Researcher: The target is an archaeal DUF1887 family protein, possibly just one domain of it: MNEKCDNIQFLIVGMSQDHIFKIINHFQPLKLYLISSFEMKESTNALKDQINALNIMTQIIWINPFKEDSLQQITSEIIWRAKKEIIEHPNIKLYVGFTGGTNLMAIAAGYSAMILNAEGHYVLKDKDEILIFKPNQIISSLQNNV

The starting design is a 76-residue minibinder: SKNDKKKAKLLELFELFTKKGEENLELFEKFFKRKEKKDGKGDFSEEEKKELNKIEDEDDADMEFFMIKFKEILNS

Predicted structure:
Amino acid sequence: MNEKCDNIQFLIVGMSQDHIFKIINHFQPLKLYLISSFEMKESTNALKDQINALNIMTQIIWINPFKEDSLQQITSEIIWRAKKEIIEHPNIKLYVGFTGGTNLMAIAAGYSAMILNAEGHYVLKDKDEILIFKPNQIISSLQNNV
Amino acid sequence: SKNDKKKAKLLELFELFTKKGEENLELFEKFFKRKEKKDGKGDFSEEEKKELNKIEDEDDADMEFFMIKFKEILNS
Repeated sequence: MNEKCDNIQFLIVGMSQDHIFKIINHFQPLKLYLISSFEMKESTNALKDQINALNIMTQIIWINPFKEDSLQQITSEIIWRAKKEIIEHPNIKLYVGFTGGTNLMAIAAGYSAMILNAEGHYVLKDKDEILIFKPNQIISSLQNNV
Repeated sequence: SKNDKKKAKLLELFELFTKKGEENLELFEKFFKRKEKKDGKGDFSEEEKKELNKIEDEDDADMEFFMIKFKEILNS
């Protein structure tokens, strides 16, 4: 089922990290952006070290999910970096994950995916299944009546 | 129409998800505010990890239900 391509992943870090390794195994990305809050600093830094040991470039996006404008800030942090990556790698495929963290972080990830026309994914807990969400198919499903 | 019914179902689902998400976010925020007042942003005790995992598990369950239903409605 899986089409392998050079890809960059924006993934959310929470108490559970299992979804991150499932995405790594499934997509084999060139680079990861880990979206995390300062409250999770130690576990996120440890996770980054683990992923770097797999020869995958990893950067952390630090966010504060409890600020009044956090949705806009988280969305902006993802979009800004994704656009920079597209400029440097015009044929790169972008994925944004909705699994982990708080639901506000997932909403921000969803907004980012739609704005970027990037594929989203959600890792089903306790299953070996990854749901894929394609912005153009979502829009088409709601606009076309055939 | 069939497309109007999909939109109505999605709006209802999003309304439910938003309400549950706000409740869970409040629990996260209260937890971290208590932590900050007691001993700052140091390491989590085993009791604190257990409480935080419980909140996260509920939030994850709500998100998973939403994602499954969202996909089902889109494919209907």

How does it sit on the target?

Modeller: The structures and binding outcomes here are all computed estimates, and none has been measured. The binder uses two helices. On the first, L25, F28, E29 and F32 gather around target F66, F17 rests against target N103 and I107, and K7 and L10 meet target L142. On the second, L52 and E56 cover target M15, E64 lies against target Y122 and L124, and M67, F70 and K71 meet target F133.

Researcher: I'm thinking about L to N at position 25 with M to F at position 67 for the binder. Worth it?

Modeller: Probably, yes. A gain in binding is predicted, and this becomes the working design. N25 keeps the contact with target F66, and F67 inherits the methionine's neighbours, target F98, Y122 and F133. A ring may suit that aromatic patch, but this step doesn't separate the two mutations.

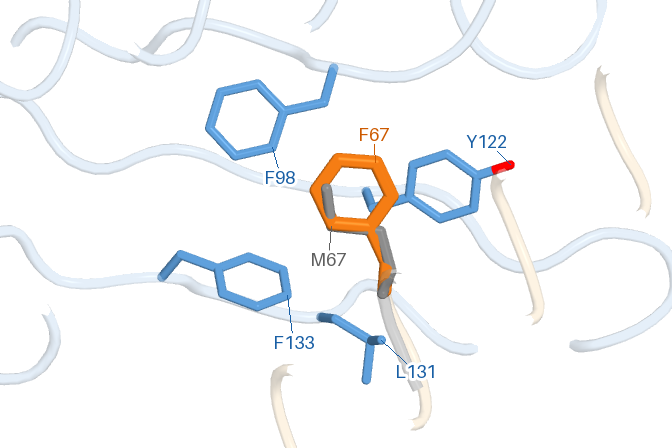
M to F at position 67, with the old side chain gray, the new one orange, and target F98, Y122, L131 and F133 blue. Throughout, dashed lines are the polar contacts of just the one model drawn; only those that persist from model to model count as bonds in the text.

Researcher: Is the variant with K to H at position 6 going to bind worse?

Modeller: No, about equally, by prediction, so K6 stays. The lysine leans on target S141, whereas histidine only grazes target N145. The S141 contact seems to contribute little.

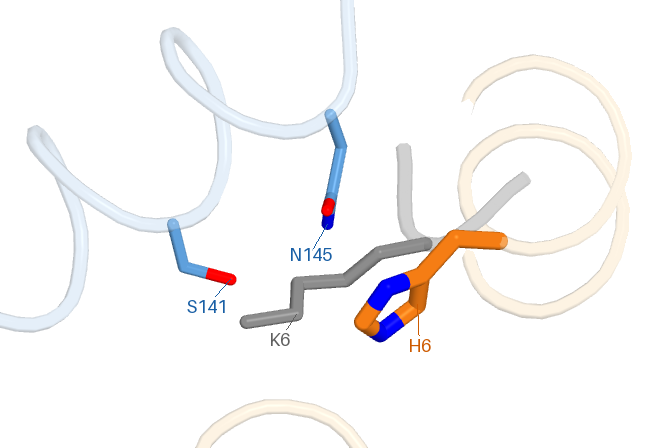
K to H at position 6, with target S141 and N145.

Researcher: Does N to D at position 53, with E to D at position 64, weaken binding?

Modeller: No, predicted binding looks unaffected, and neither is kept. Position 53 only brushes target M15 either way. D64 still lies against target Y122 and L124, trading a hydrogen bond to the target K125 backbone for one to Y122. A shorter acid appears to serve.

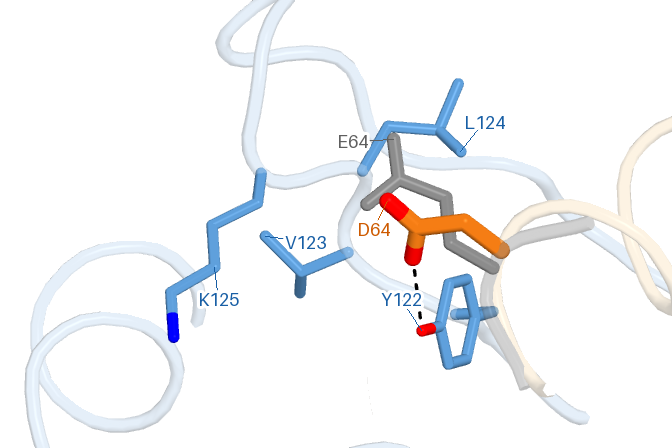
E to D at position 64, with target Y122, V123, L124 and K125.

Researcher: Is L to D at position 52, with E to L at position 64, likely to harm binding?

Modeller: Yes, it's predicted to be very harmful, so both are dropped. The variant has no reliable placement. L52 had covered target M15, a greasy partner ill suited to aspartate, and leucine cannot make E64's side-chain hydrogen bond to the target K125 backbone. Either could be responsible.

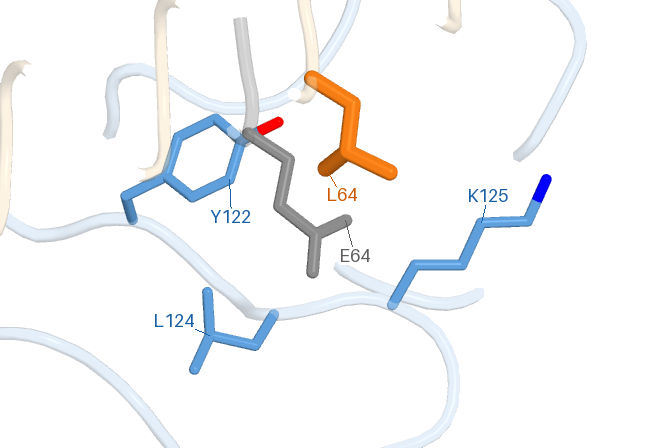
E to L at position 64, laid onto the earlier design's pose, with target Y122, L124 and K125.

Researcher: Does E to R at position 64 give stronger binding than the working design?

Modeller: No, modelled binding weakens, and E64 stays. The pose is too uncertain to assign new contacts. A long, positive side chain may be a poor substitute for the acid that fits beside target Y122, L124 and K125.

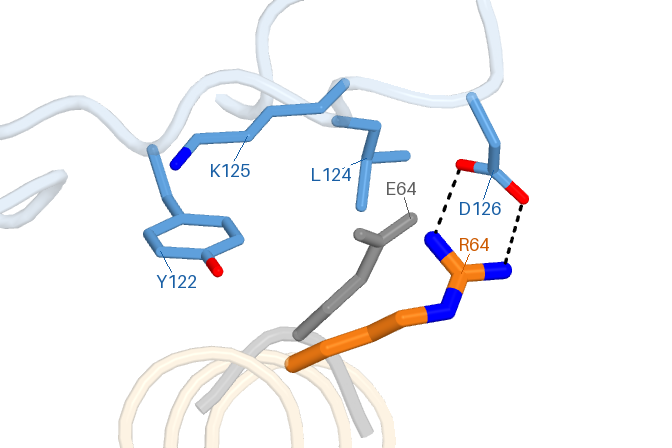
E to R at position 64, with target Y122, L124, K125 and D126.

Researcher: What's the binding outcome of N to K at position 3?

Modeller: A predicted improvement, and K3 joins the working design. Both residues skim target S140, Q143 and N145, and lysine also just reaches target V146. Such faint contacts don't explain the gain.

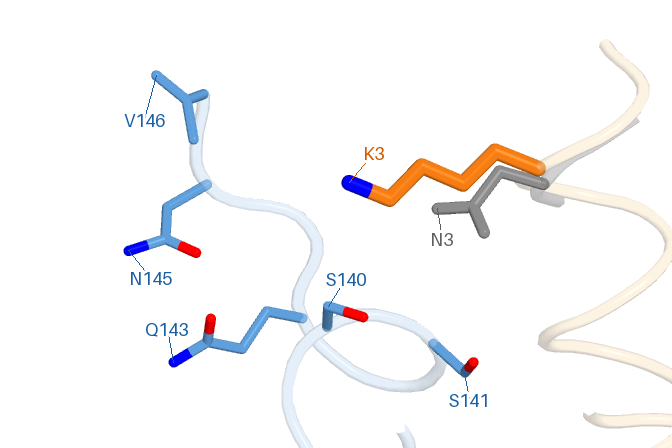
N to K at position 3, with target S140, S141, Q143, N145 and V146.

Researcher: Is F to M at position 14, with F to P at position 70, worth making?

Modeller: Probably not; binding is predicted to fall sharply, and neither is kept. No dependable pose emerges. F14 had no consistent target contact, while F70 sat against target F133 and I138. Proline removes that ring and tends to break helices, making it the likelier culprit, though it isn't tested alone.

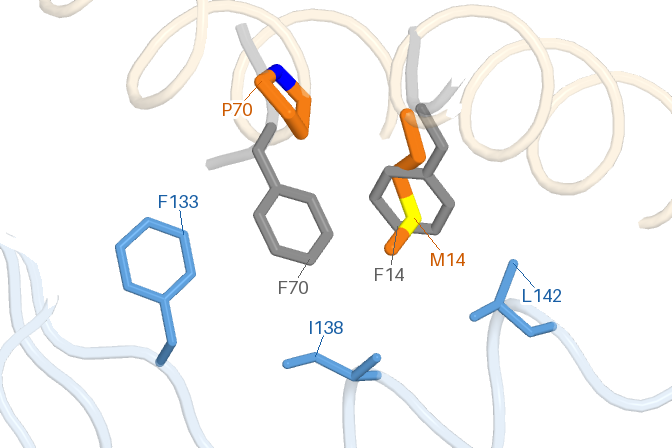
F to P at position 70 and F to M at position 14, laid onto the earlier design's pose, with target F133, I138 and L142.

Researcher: Will E to D at position 29, with F to N at position 32, make it bind worse?

Modeller: Yes, worse binding is expected, so the working design stands. D29 nearly loses target F66, and N32 keeps F66 but gives up target E39. Binder L52 also slips off target M15. The smaller side chains may cover this region less well.

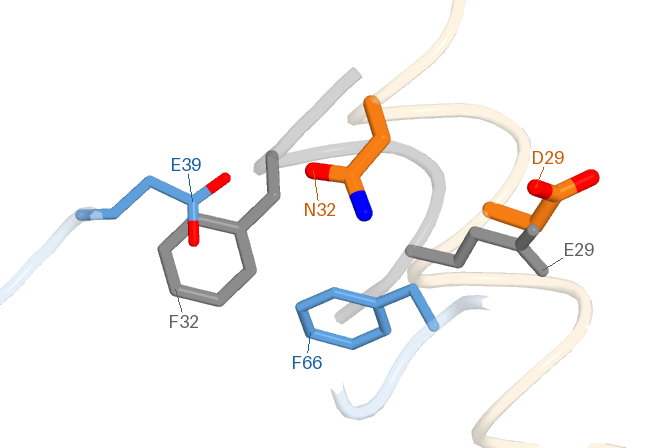
F to N at position 32 and E to D at position 29, with target E39 and F66.

Researcher: Does F to I at position 17, with L to I at position 52, weaken binding?

Modeller: Yes, greatly, in the prediction, and both are discarded. F17 had rested on target N103 and I107, and L52 on target M15, but the variant can't be placed with confidence. Isoleucine is also hydrophobic but branches near the backbone, so shape may matter at one or both sites.

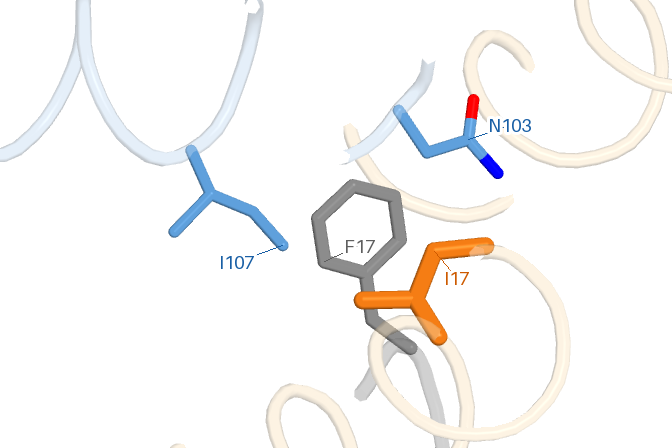
F to I at position 17, with target N103 and I107.

Researcher: Is M to G at position 63 likely to be harmful?

Modeller: No, a large benefit is predicted, and G63 is carried forward. Methionine pressed against target N103 and Y122, which glycine hardly reaches. Meanwhile binder E22 and N25 gain contact with target L104, and the backbone of binder D59 hydrogen-bonds to N103. Removing bulk plausibly lets the helices settle closer, outweighing glycine's usual cost in a helix.

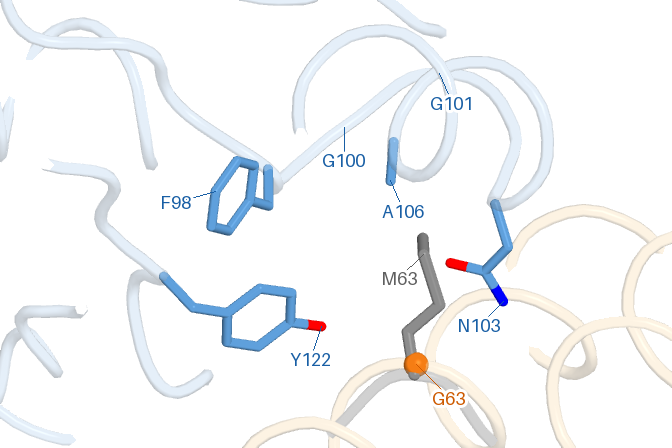
M to G at position 63, with target F98, G100, G101, N103, A106 and Y122.

Researcher: Does E to R at position 64, with L to M at position 74, bring stronger binding?

Modeller: No, computed binding weakens a great deal, and neither is kept. R64 forms a salt bridge with target D126, but approaches the like charge of target K127 and loses the packing against target Y122 and L124. M74 meets target S141 in place of F133, Q137 and I138, and binder K7 and L10 leave target L142. The salt bridge apparently can't repay those losses.

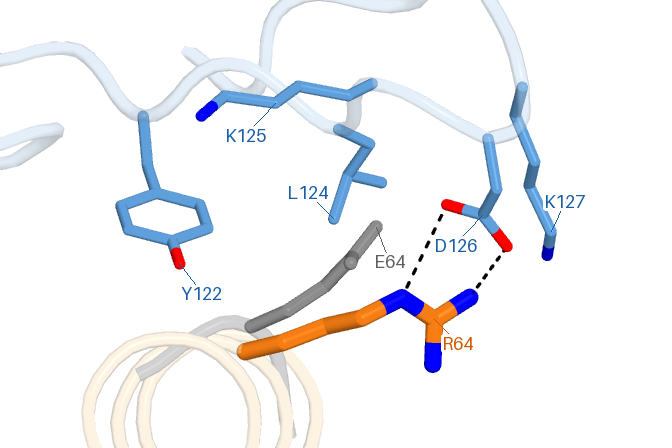
E to R at position 64, with target Y122, L124, K125, D126 and K127.

Researcher: What comes of K to F at position 3 with F to W at position 32?

Modeller: A large predicted reduction in binding, so both are dropped. Position 3 shifts from target N145 to Q143 and N144, while W32 keeps target E39 and F66. A ring may be unwelcome among those polar residues, or tryptophan too bulky, but the contacts don't account for so large a fall.

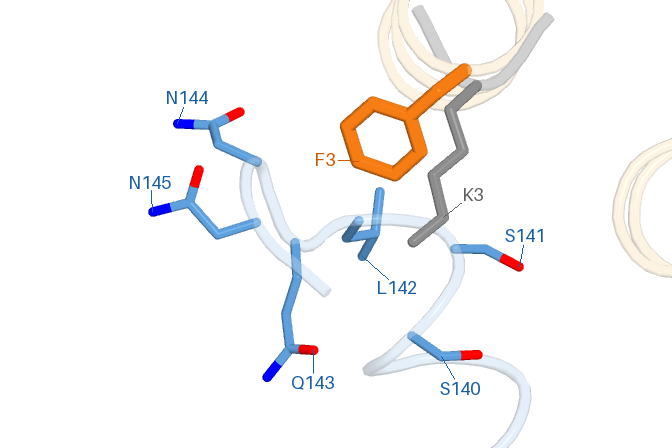
K to F at position 3, with target S140 through N145.

Researcher: How about F to D at position 17? Worth it?

Modeller: Probably not; binding is predicted to fall steeply, and F17 stays. There is no trustworthy pose. Aspartate puts a small, charged group where a ring covered target N103 and I107. Together with the isoleucine variant, this suggests the site favors a broad hydrophobic face.

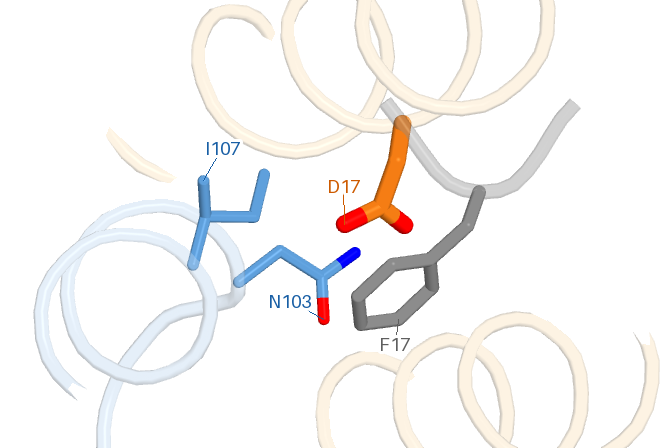
F to D at position 17, with target N103 and I107.

Researcher: Is the variant with E to K at position 29 going to bind worse?

Modeller: No, it's expected to bind about equally, and E29 remains. Both side chains lie against target F66. Since reversing the charge is tolerated, the contact probably comes from their carbon stems, which would also fit the shorter aspartate almost losing it.

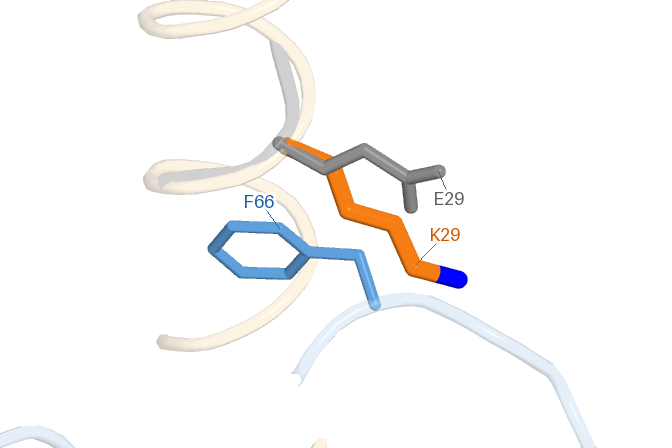
E to K at position 29, with target F66.

Researcher: Does L to D at position 10 weaken binding?

Modeller: Yes, severely, as modelled, so L10 is retained. Leucine nestles against target S141 and L142, while the variant's placement is uncertain. Burying a charge beside L142 would likely be costly.

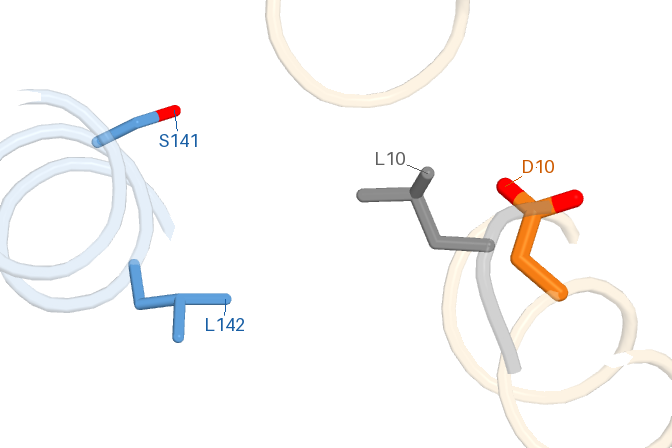
L to D at position 10, with target S141 and L142.

Researcher: Is G to A at position 21, with E to Q at position 22, likely to do harm?

Modeller: No, it's predicted to help, and both enter the working design. A21 rests on target N103, which glycine only skimmed, while Q22 eases away from target L104. Binder K7 and L11 gain contacts with target L142, and binder F14 moves from there to target Y111. Alanine may fill a gap and steady the helix, though the gain belongs to the pair.

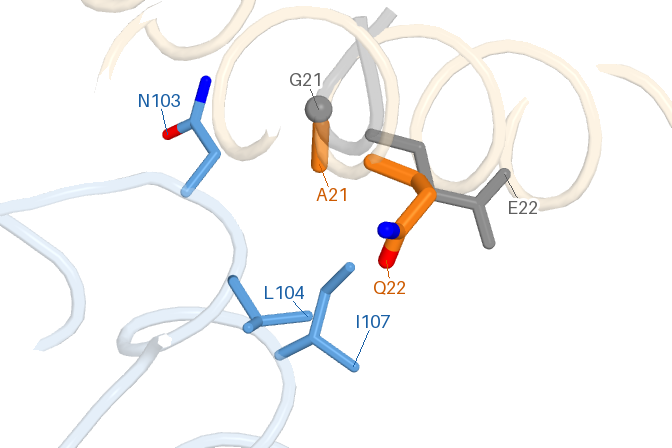
G to A at position 21 and E to Q at position 22, with target N103, L104 and I107.

Researcher: Does K to D at position 71 give stronger binding?

Modeller: No, predicted binding matches the working design, which keeps K71. Aspartate loses the hydrogen bond to the target I132 backbone, but holds target F133 and adds target L131. Those changes may offset each other.

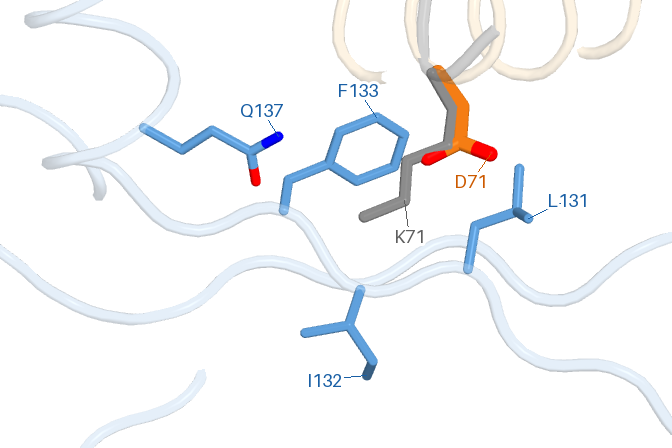
K to D at position 71, with target L131, I132, F133 and Q137.

Researcher: What's the binding outcome of N to H at position 75?

Modeller: No meaningful shift is predicted, and N75 stays. Its hydrogen bond to target Q137 gives way to a glancing contact, and binder K7 and L74 also lose hydrogen bonds to the target. These bonds seem dispensable.

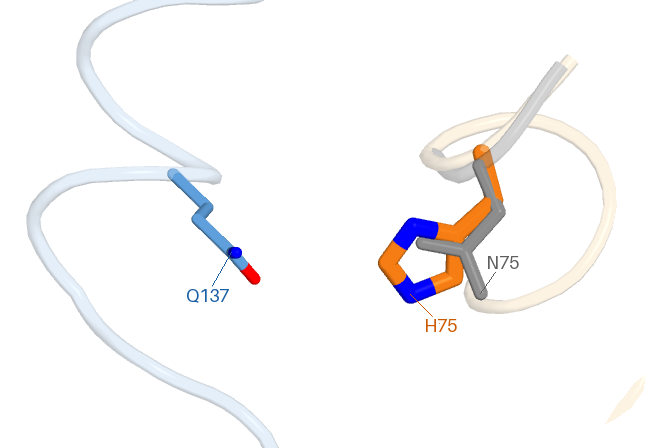
N to H at position 75, with target Q137.

Researcher: Which design comes out best overall?

Modeller: The one carrying K3, A21, Q22, N25, G63 and F67, predicted to bind far better than the start: SKKDKKKAKLLELFELFTKKAQENNELFEKFFKRKEKKDGKGDFSEEEKKELNKIEDEDDADGEFFFIKFKEILNS

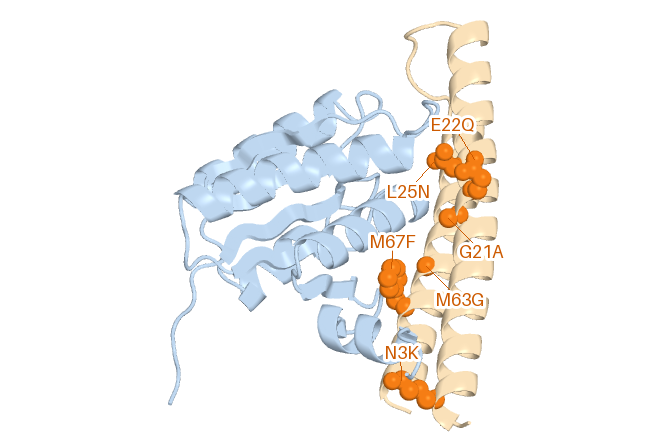
The whole final complex, with the target pale blue, the binder pale orange and side chains that differ from the start as orange spheres.

Researcher: So what does this target want from a binder?

Modeller: The predictions favor well-fitted hydrophobic side chains along both helices. The clearest cases are leucine at 10 against target L142 and phenylalanine at 17 against target N103 and I107. Paired mutations also point, less firmly, to phenylalanines at 67 and 70 and leucine at 74 around target F133 and I138, phenylalanine at 32 on target F66, and leucine at 52 on target M15.

Near target N103 they favor small residues: glycine at 63 and, alongside Q22, alanine at 21. Position 64 does best with an acid beside target Y122 and L124, and position 3 with lysine, while N25 suits the surface by target F66 and L104. Positions 6, 29, 53, 71 and 75 show some latitude.

They argue against aspartate at 10 or 17, arginine at 64, methionine's bulk at 63, and probably proline within the second helix.